User: How does this 72-residue minibinder sit on its target, an HPt domain-containing protein from Alphaproteobacteria?

Target: MSTGPGSGGGAVDFDHLETYCAGDMQVVTDVLVVFREQAQAWAERLADPGEGGPSEGWRDLAHTIKGAARGIGALALGEAADRAEHGAPSDLAAVRAELDAAVAEVEGYLTRIGGG

Starting binder: SERRAFLRRIRAILPERIREALATGSDDWKAELRAEFRGKASAEERELVDEPFADSSLGPLEFLIKFYRLNR

Structure prediction before any mutation:
Amino acid sequence: MSTGPGSGGGAVDFDHLETYCAGDMQVVTDVLVVFREQAQAWAERLADPGEGGPSEGWRDLAHTIKGAARGIGALALGEAADRAEHGAPSDLAAVRAELDAAVAEVEGYLTRIGGG
Amino acid sequence: SERRAFLRRIRAILPERIREALATGSDDWKAELRAEFRGKASAEERELVDEPFADSSLGPLEFLIKFYRLNR
């Protein structure tokens, strides 16, 4: 399953994820499906960071995104989420941008391994 | 075996519970999940439930991966 270009995007380290899952592609797929489904809900919560940001709980959201990103090897997303967790609501825009990038990579990867 | 049949039932509900944990962002998800799984377990099955929870540092997706690997 090393058919992709040499990590061109870099948003998700799929080789690391596959190694962490001990090569079990069903586990890889199941985890990425959970991530993708949840990422849409997060994107909706992030879609209106607005002036003043989302209501109460945005740091908890950032913390949750950070853990999930690290779990699938989305390092840039994890870094953006960590910054937001320890920073200000204005940092959530970078989280949204990195989330979108990670989702695009996950969708492409799932299509490639699922035969589209 | 009865132990594997039990674990298959737990695996069937685990992704939904992980999605809920990710959606809420609560720190309580692990304790709540442990209590739910223990409530479904016989005395003999509780070891199978408790082992994946030993590492308190795991986030929800890391826990999902670990649970699947330990309880294949």

Reply: All structures and outcomes here are computed rather than measured. On binder helix 1, Arg19 touches target Val34 and forms a salt bridge with Glu37, while Leu22 meets Gln38 and Trp42. On helix 4, Leu61 rests against target Val34, Phe35 and Ala68, Ile65 against Tyr20, Cys21 and Val31, and Tyr68 against Val27 and Asp30. Binder Arg69 hydrogen-bonds to Tyr20's backbone.

User: Taking the best design so far as the parent each time, what does P15V+K40R+L61T do?

Reply: It is a better predicted binder and becomes the parent. Thr61 gives up leucine's contact with target Val34 but hydrogen-bonds to Gln38 through both backbone and side chain. Val15 meets target Asp30, where proline only grazed Val34, and position 40 stays uninvolved. The pose also shifts, so no single mutation can take the credit.

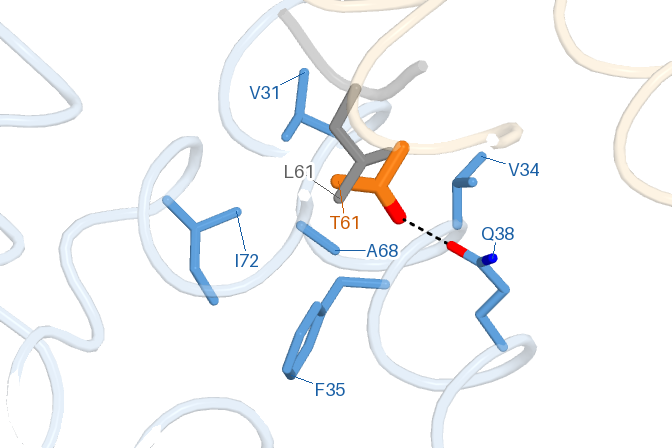
L61T near target Phe35, Gln38 and Ala68, with the old side chain gray, the new orange and target residues blue. These views use one predicted model apiece and draw its polar contacts as dashes; only those that persist from model to model count as bonds in the text.

User: And P60V+T61L+L64Y?

Reply: This mutant scores far below the parent. It has no reliable placement. Leu61 lacks the hydroxyl that bonded to target Gln38, which Pro60 also touched, and tyrosine may be too large for Leu64's place against target Asp30, Val31 and Val34.

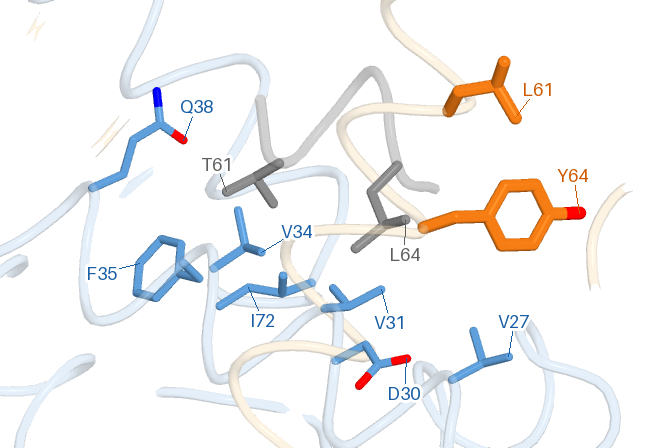
T61L+L64Y laid onto the parent's pose, near target Val31, Val34 and Gln38.

User: What about P60M+R69Y+R72V?

Reply: The modelled interface deteriorates. Met60 only brushes target Gln38, where proline sat snugly. Both arginines' hydrogen bonds to target Tyr20 disappear, though Tyr69 still leans on it. Any of these losses could contribute.

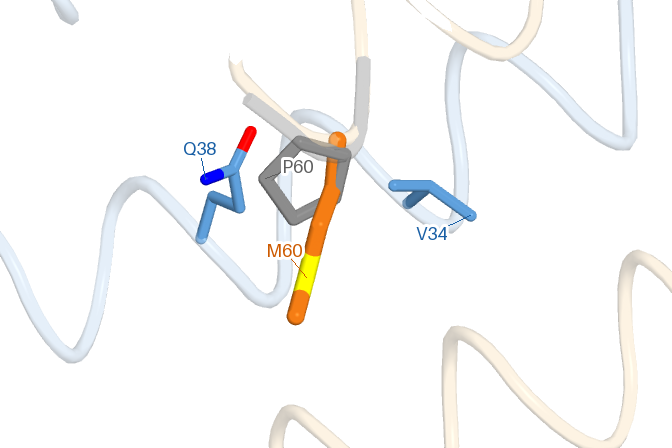
P60M beside target Val34 and Gln38.

User: How does L22A fare?

Reply: It is predicted to be neutral, so the parent stays. Alanine still touches target Glu37 and Gln38, suggesting that leucine's extra length adds little.

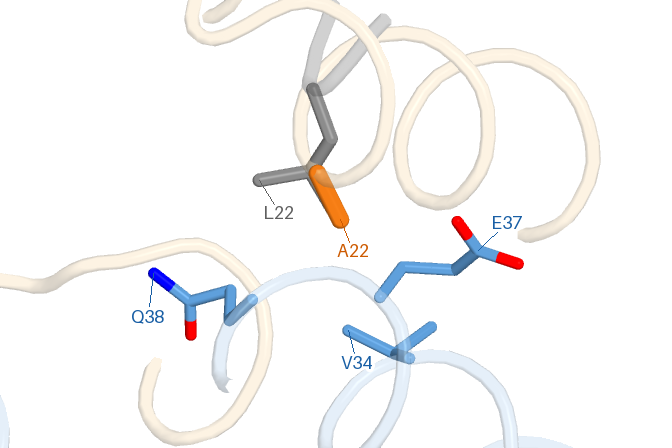
L22A beside target Glu37 and Gln38.

User: And R8G+R69A?

Reply: It scores about level with the parent and is not kept. Position 8 has no lasting target contact either way. Ala69 loses arginine's packing and hydrogen bond with target Tyr20, so these appear dispensable.

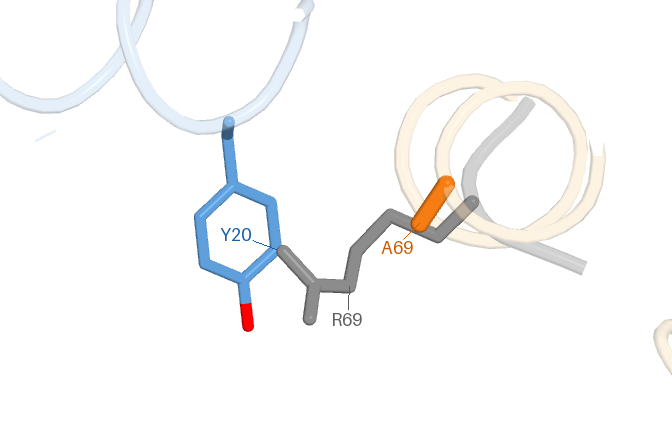
R69A beside target Tyr20.

User: What happens with L64Y+R72G?

Reply: It is a much poorer predicted binder. Its placement is uncertain. Glycine removes the arginine that bonded to target Tyr20's backbone, but both Tyr64 mutants fare badly, hinting that a bulky, polar-tipped ring fits poorly against target Val31 and Val34.

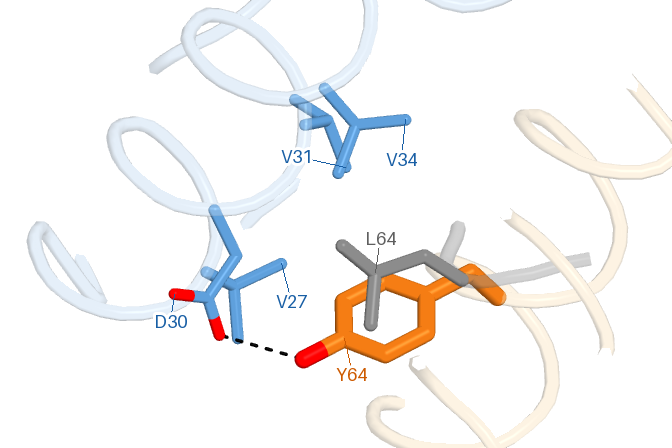
L64Y near target Asp30, Val31 and Val34.

User: And T61V+L64W?

Reply: The pair is predicted to be deleterious. No dependable pose emerges. Valine resembles threonine in shape but has no hydroxyl for target Gln38, while tryptophan may crowd the target valines that Leu64 covered.

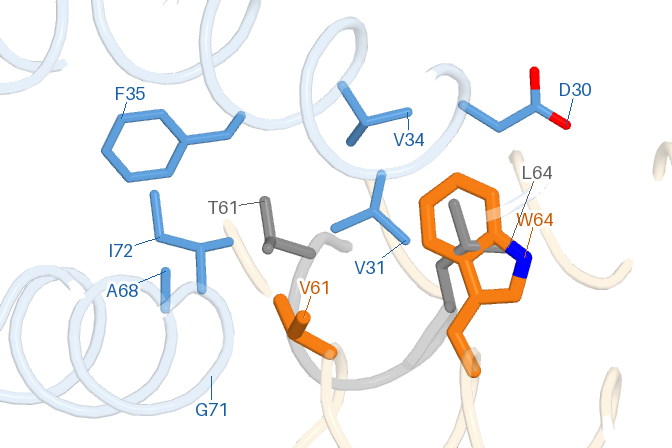
T61V+L64W near target Val31, Val34, Phe35 and Ala68.

User: What does R19K+Y68R do?

Reply: It scores below the parent, with its pose unresolved. Arg19 paired with target Glu37, and Tyr68 lay against Cys21 and Val27. Lysine keeps the charge with less reach, and a charged Arg68 may suit that largely nonpolar patch poorly.

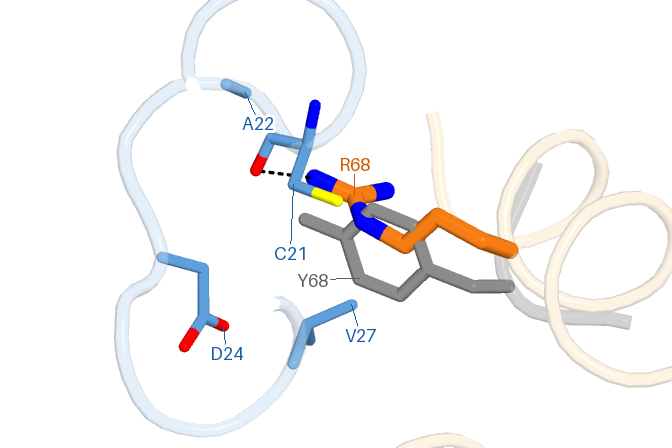
Y68R near target Cys21, Asp24 and Val27.

User: How about R11D+L22M+E62N?

Reply: This is a poorer predicted binder. It cannot be placed reliably. Arg11 formed salt bridges with target Asp24 and Asp30, so aspartate there plausibly brings repulsion. Replacing Leu22, by target Glu37 and Gln38, or Glu62, by Gly67, may also matter.

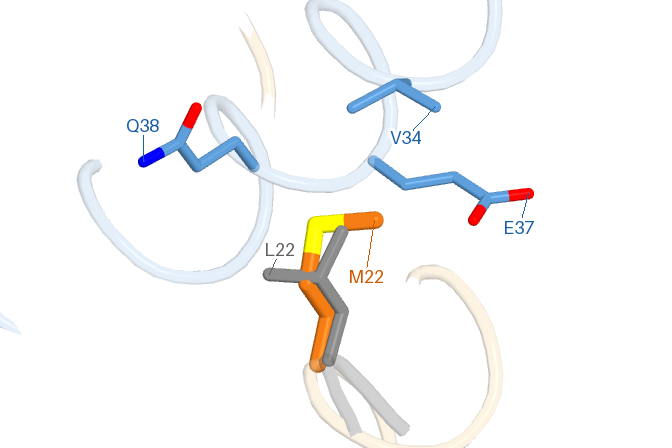
L22M near target Glu37 and Gln38.

User: And I18F+I65L?

Reply: The modelled interface deteriorates. Position 18 still touches target Val34, and position 65 still touches Tyr20, Val31 and Gly71. Binder Arg19 loses its packing on Glu37, perhaps disturbed by the neighbouring ring, but the contacts offer no clear explanation.

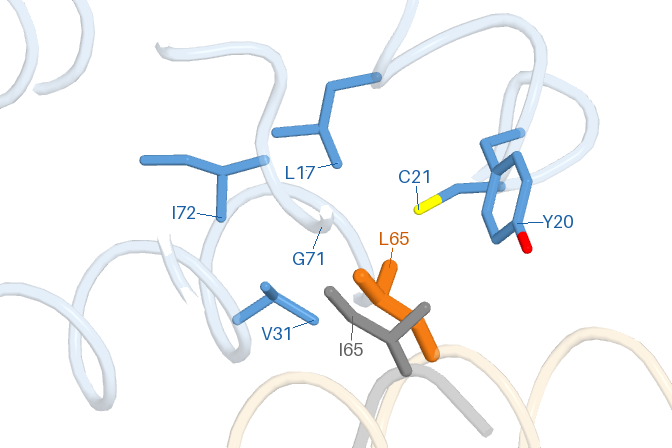
I65L among target Tyr20, Val31 and Gly71.

User: What about I18V+R19F+Y68K?

Reply: It is predicted to be strongly deleterious, leaving no trustworthy pose. Phe19 cannot form the salt bridge with target Glu37, Val18 offers Val34 less surface, and Lys68 removes the ring lying on Val27. Their effects cannot be separated.

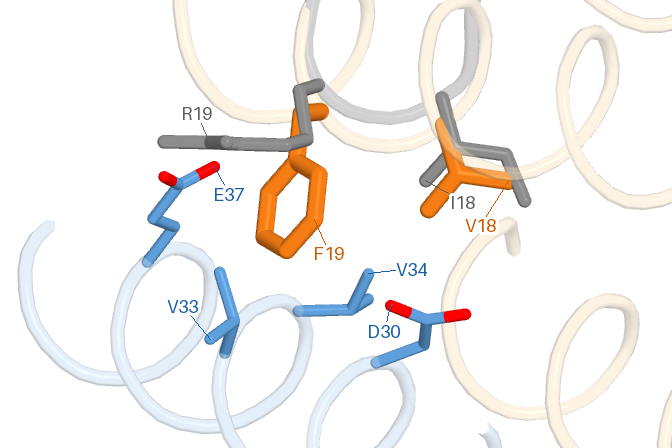
I18V+R19F laid onto the parent's pose, near target Val33, Val34 and Glu37.

User: How does L7F+G59N+R69A fare?

Reply: It scores above the parent and replaces it. Gly59, in a loop, hardly reached target Gln38, whereas Asn59 contacts Gln38 and Thr64 and hydrogen-bonds to Thr64's backbone. That is a plausible, though not isolated, source of the gain: position 7 makes no lasting contact, and Ala69 touches target Tyr20 without arginine's hydrogen bond.

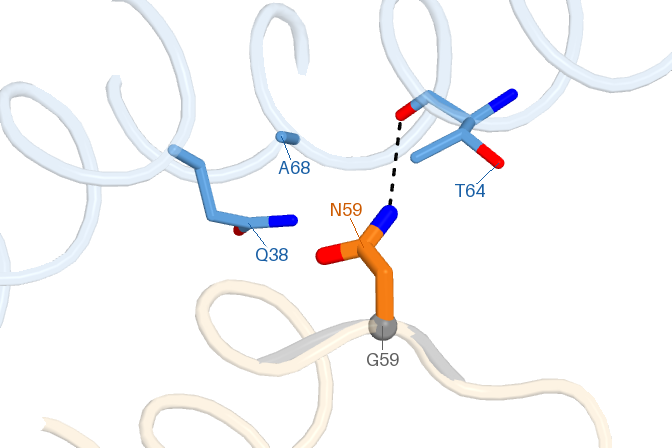
G59N near target Gln38 and Thr64.

User: And L22I?

Reply: The mutation is predicted to be beneficial and is carried forward. In this parent Leu22 touches only target Gln38, while Ile22 also reaches Glu37. Branching nearer the backbone may fit this surface more closely.

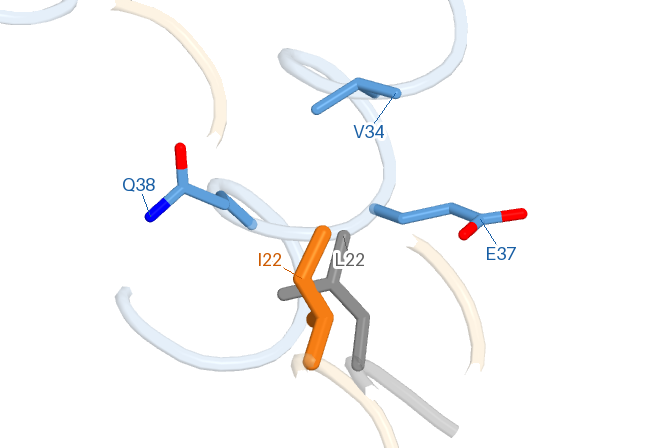
L22I beside target Glu37 and Gln38.

User: What does R19T+L64F+Y68N do?

Reply: The modelled interface deteriorates sharply. Thr19 touches target Glu37 but loses the salt bridge and the Val33 contact. Asn68 keeps only target Val27, giving up Val31 and the hydrogen bond to Asp30. Phe64 retains leucine's partners, so the visible losses lie at the other two positions.

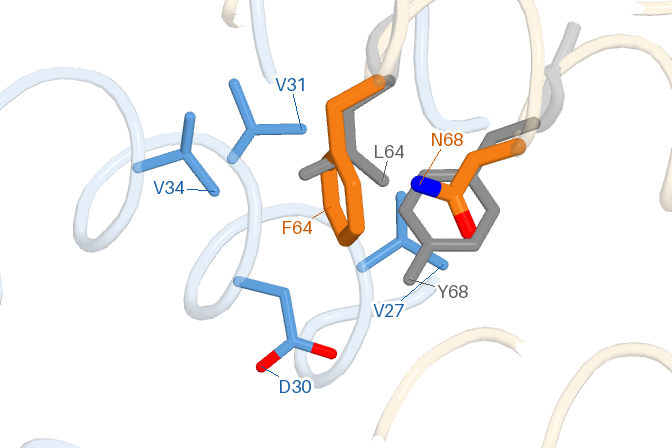
L64F+Y68N near target Val27, Asp30, Val31 and Val34.

User: How about P52L+I65L?

Reply: It is a better predicted binder and becomes the parent. Leu65 keeps isoleucine's contacts and adds a backbone hydrogen bond to target Tyr20, although binder Arg11 loses its bridge to Asp24 and Thr61 its contact with Phe35. Position 52, on helix 3, stays off the interface. Since I65L scores below its parent when paired with I18F, leucine's own contribution is unclear.

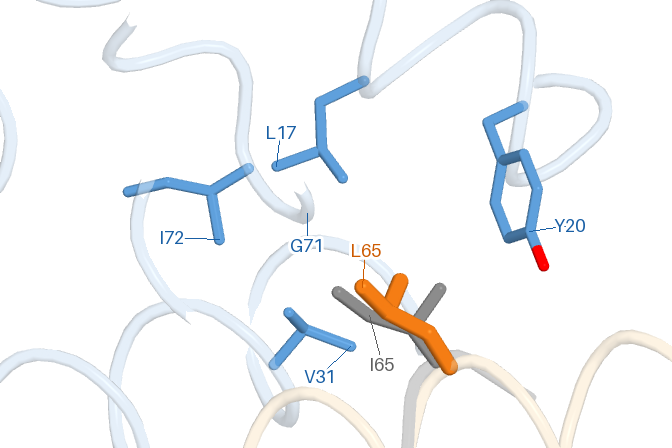
I65L among target Leu17, Tyr20, Val31 and Gly71.

User: And I22S+T61M+Y68M?

Reply: This mutant scores far below the parent. Its pose is uncertain. The methionines remove the hydroxyls that bonded to target Gln38 and Asp30, and serine offers Glu37 and Gln38 less packing surface than isoleucine. All three could contribute.

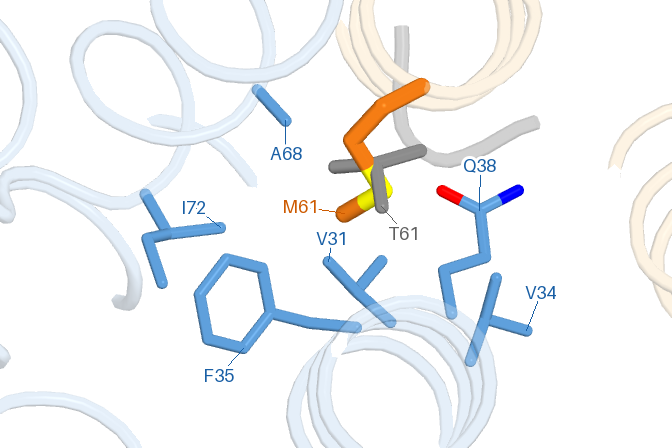
T61M near target Phe35, Gln38 and Ala68.

User: What happens with I22K?

Reply: It is a much poorer predicted binder. Lysine still touches target Glu37 and gains a hydrogen bond to Gln40, but leaves Gln38. Compact nonpolar packing seems to matter more here than a positive charge near Glu37.

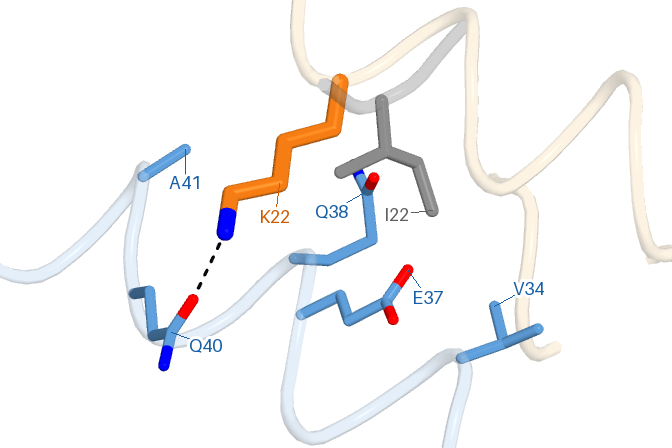
I22K near target Glu37, Gln38 and Gln40.

User: Which design is best overall?

Reply: The one carrying L7F+P15V+L22I+K40R+P52L+G59N+L61T+I65L+R69A. It is a far better predicted binder than the start, with a confidently modelled interface.

Final binder: SERRAFFRRIRAILVERIREAIATGSDDWKAELRAEFRGRASAEERELVDELFADSSLNPTEFLLKFYALNR

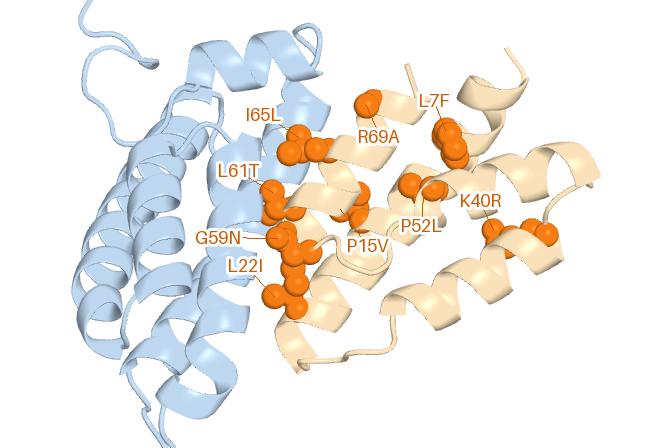
The final complex, target pale blue and binder pale orange, with side chains that differ from the start as orange spheres.

User: What does this target want from a binder?

Reply: The predictions favor a nonpolar centre with polar anchors around it. Binder Ile18, Leu64, Leu65 and Tyr68 cover the patch formed by target Tyr20, Val27, Val31 and Val34, with Tyr68 also hydrogen-bonding to Asp30. Arginines at binder positions 11 and 19 pair with target Asp30 and Glu37. Small polar side chains, Asn59 and Thr61, bond to target Thr64's backbone and to Gln38, while compact Ile22 and Pro60 rest against Gln38.

The clearest thing to avoid is lysine at 22. The predictions also disfavor aromatic rings at 64, replacing Arg11, Arg19 or Tyr68, and removing Thr61's hydroxyl, though that evidence comes from combined mutations.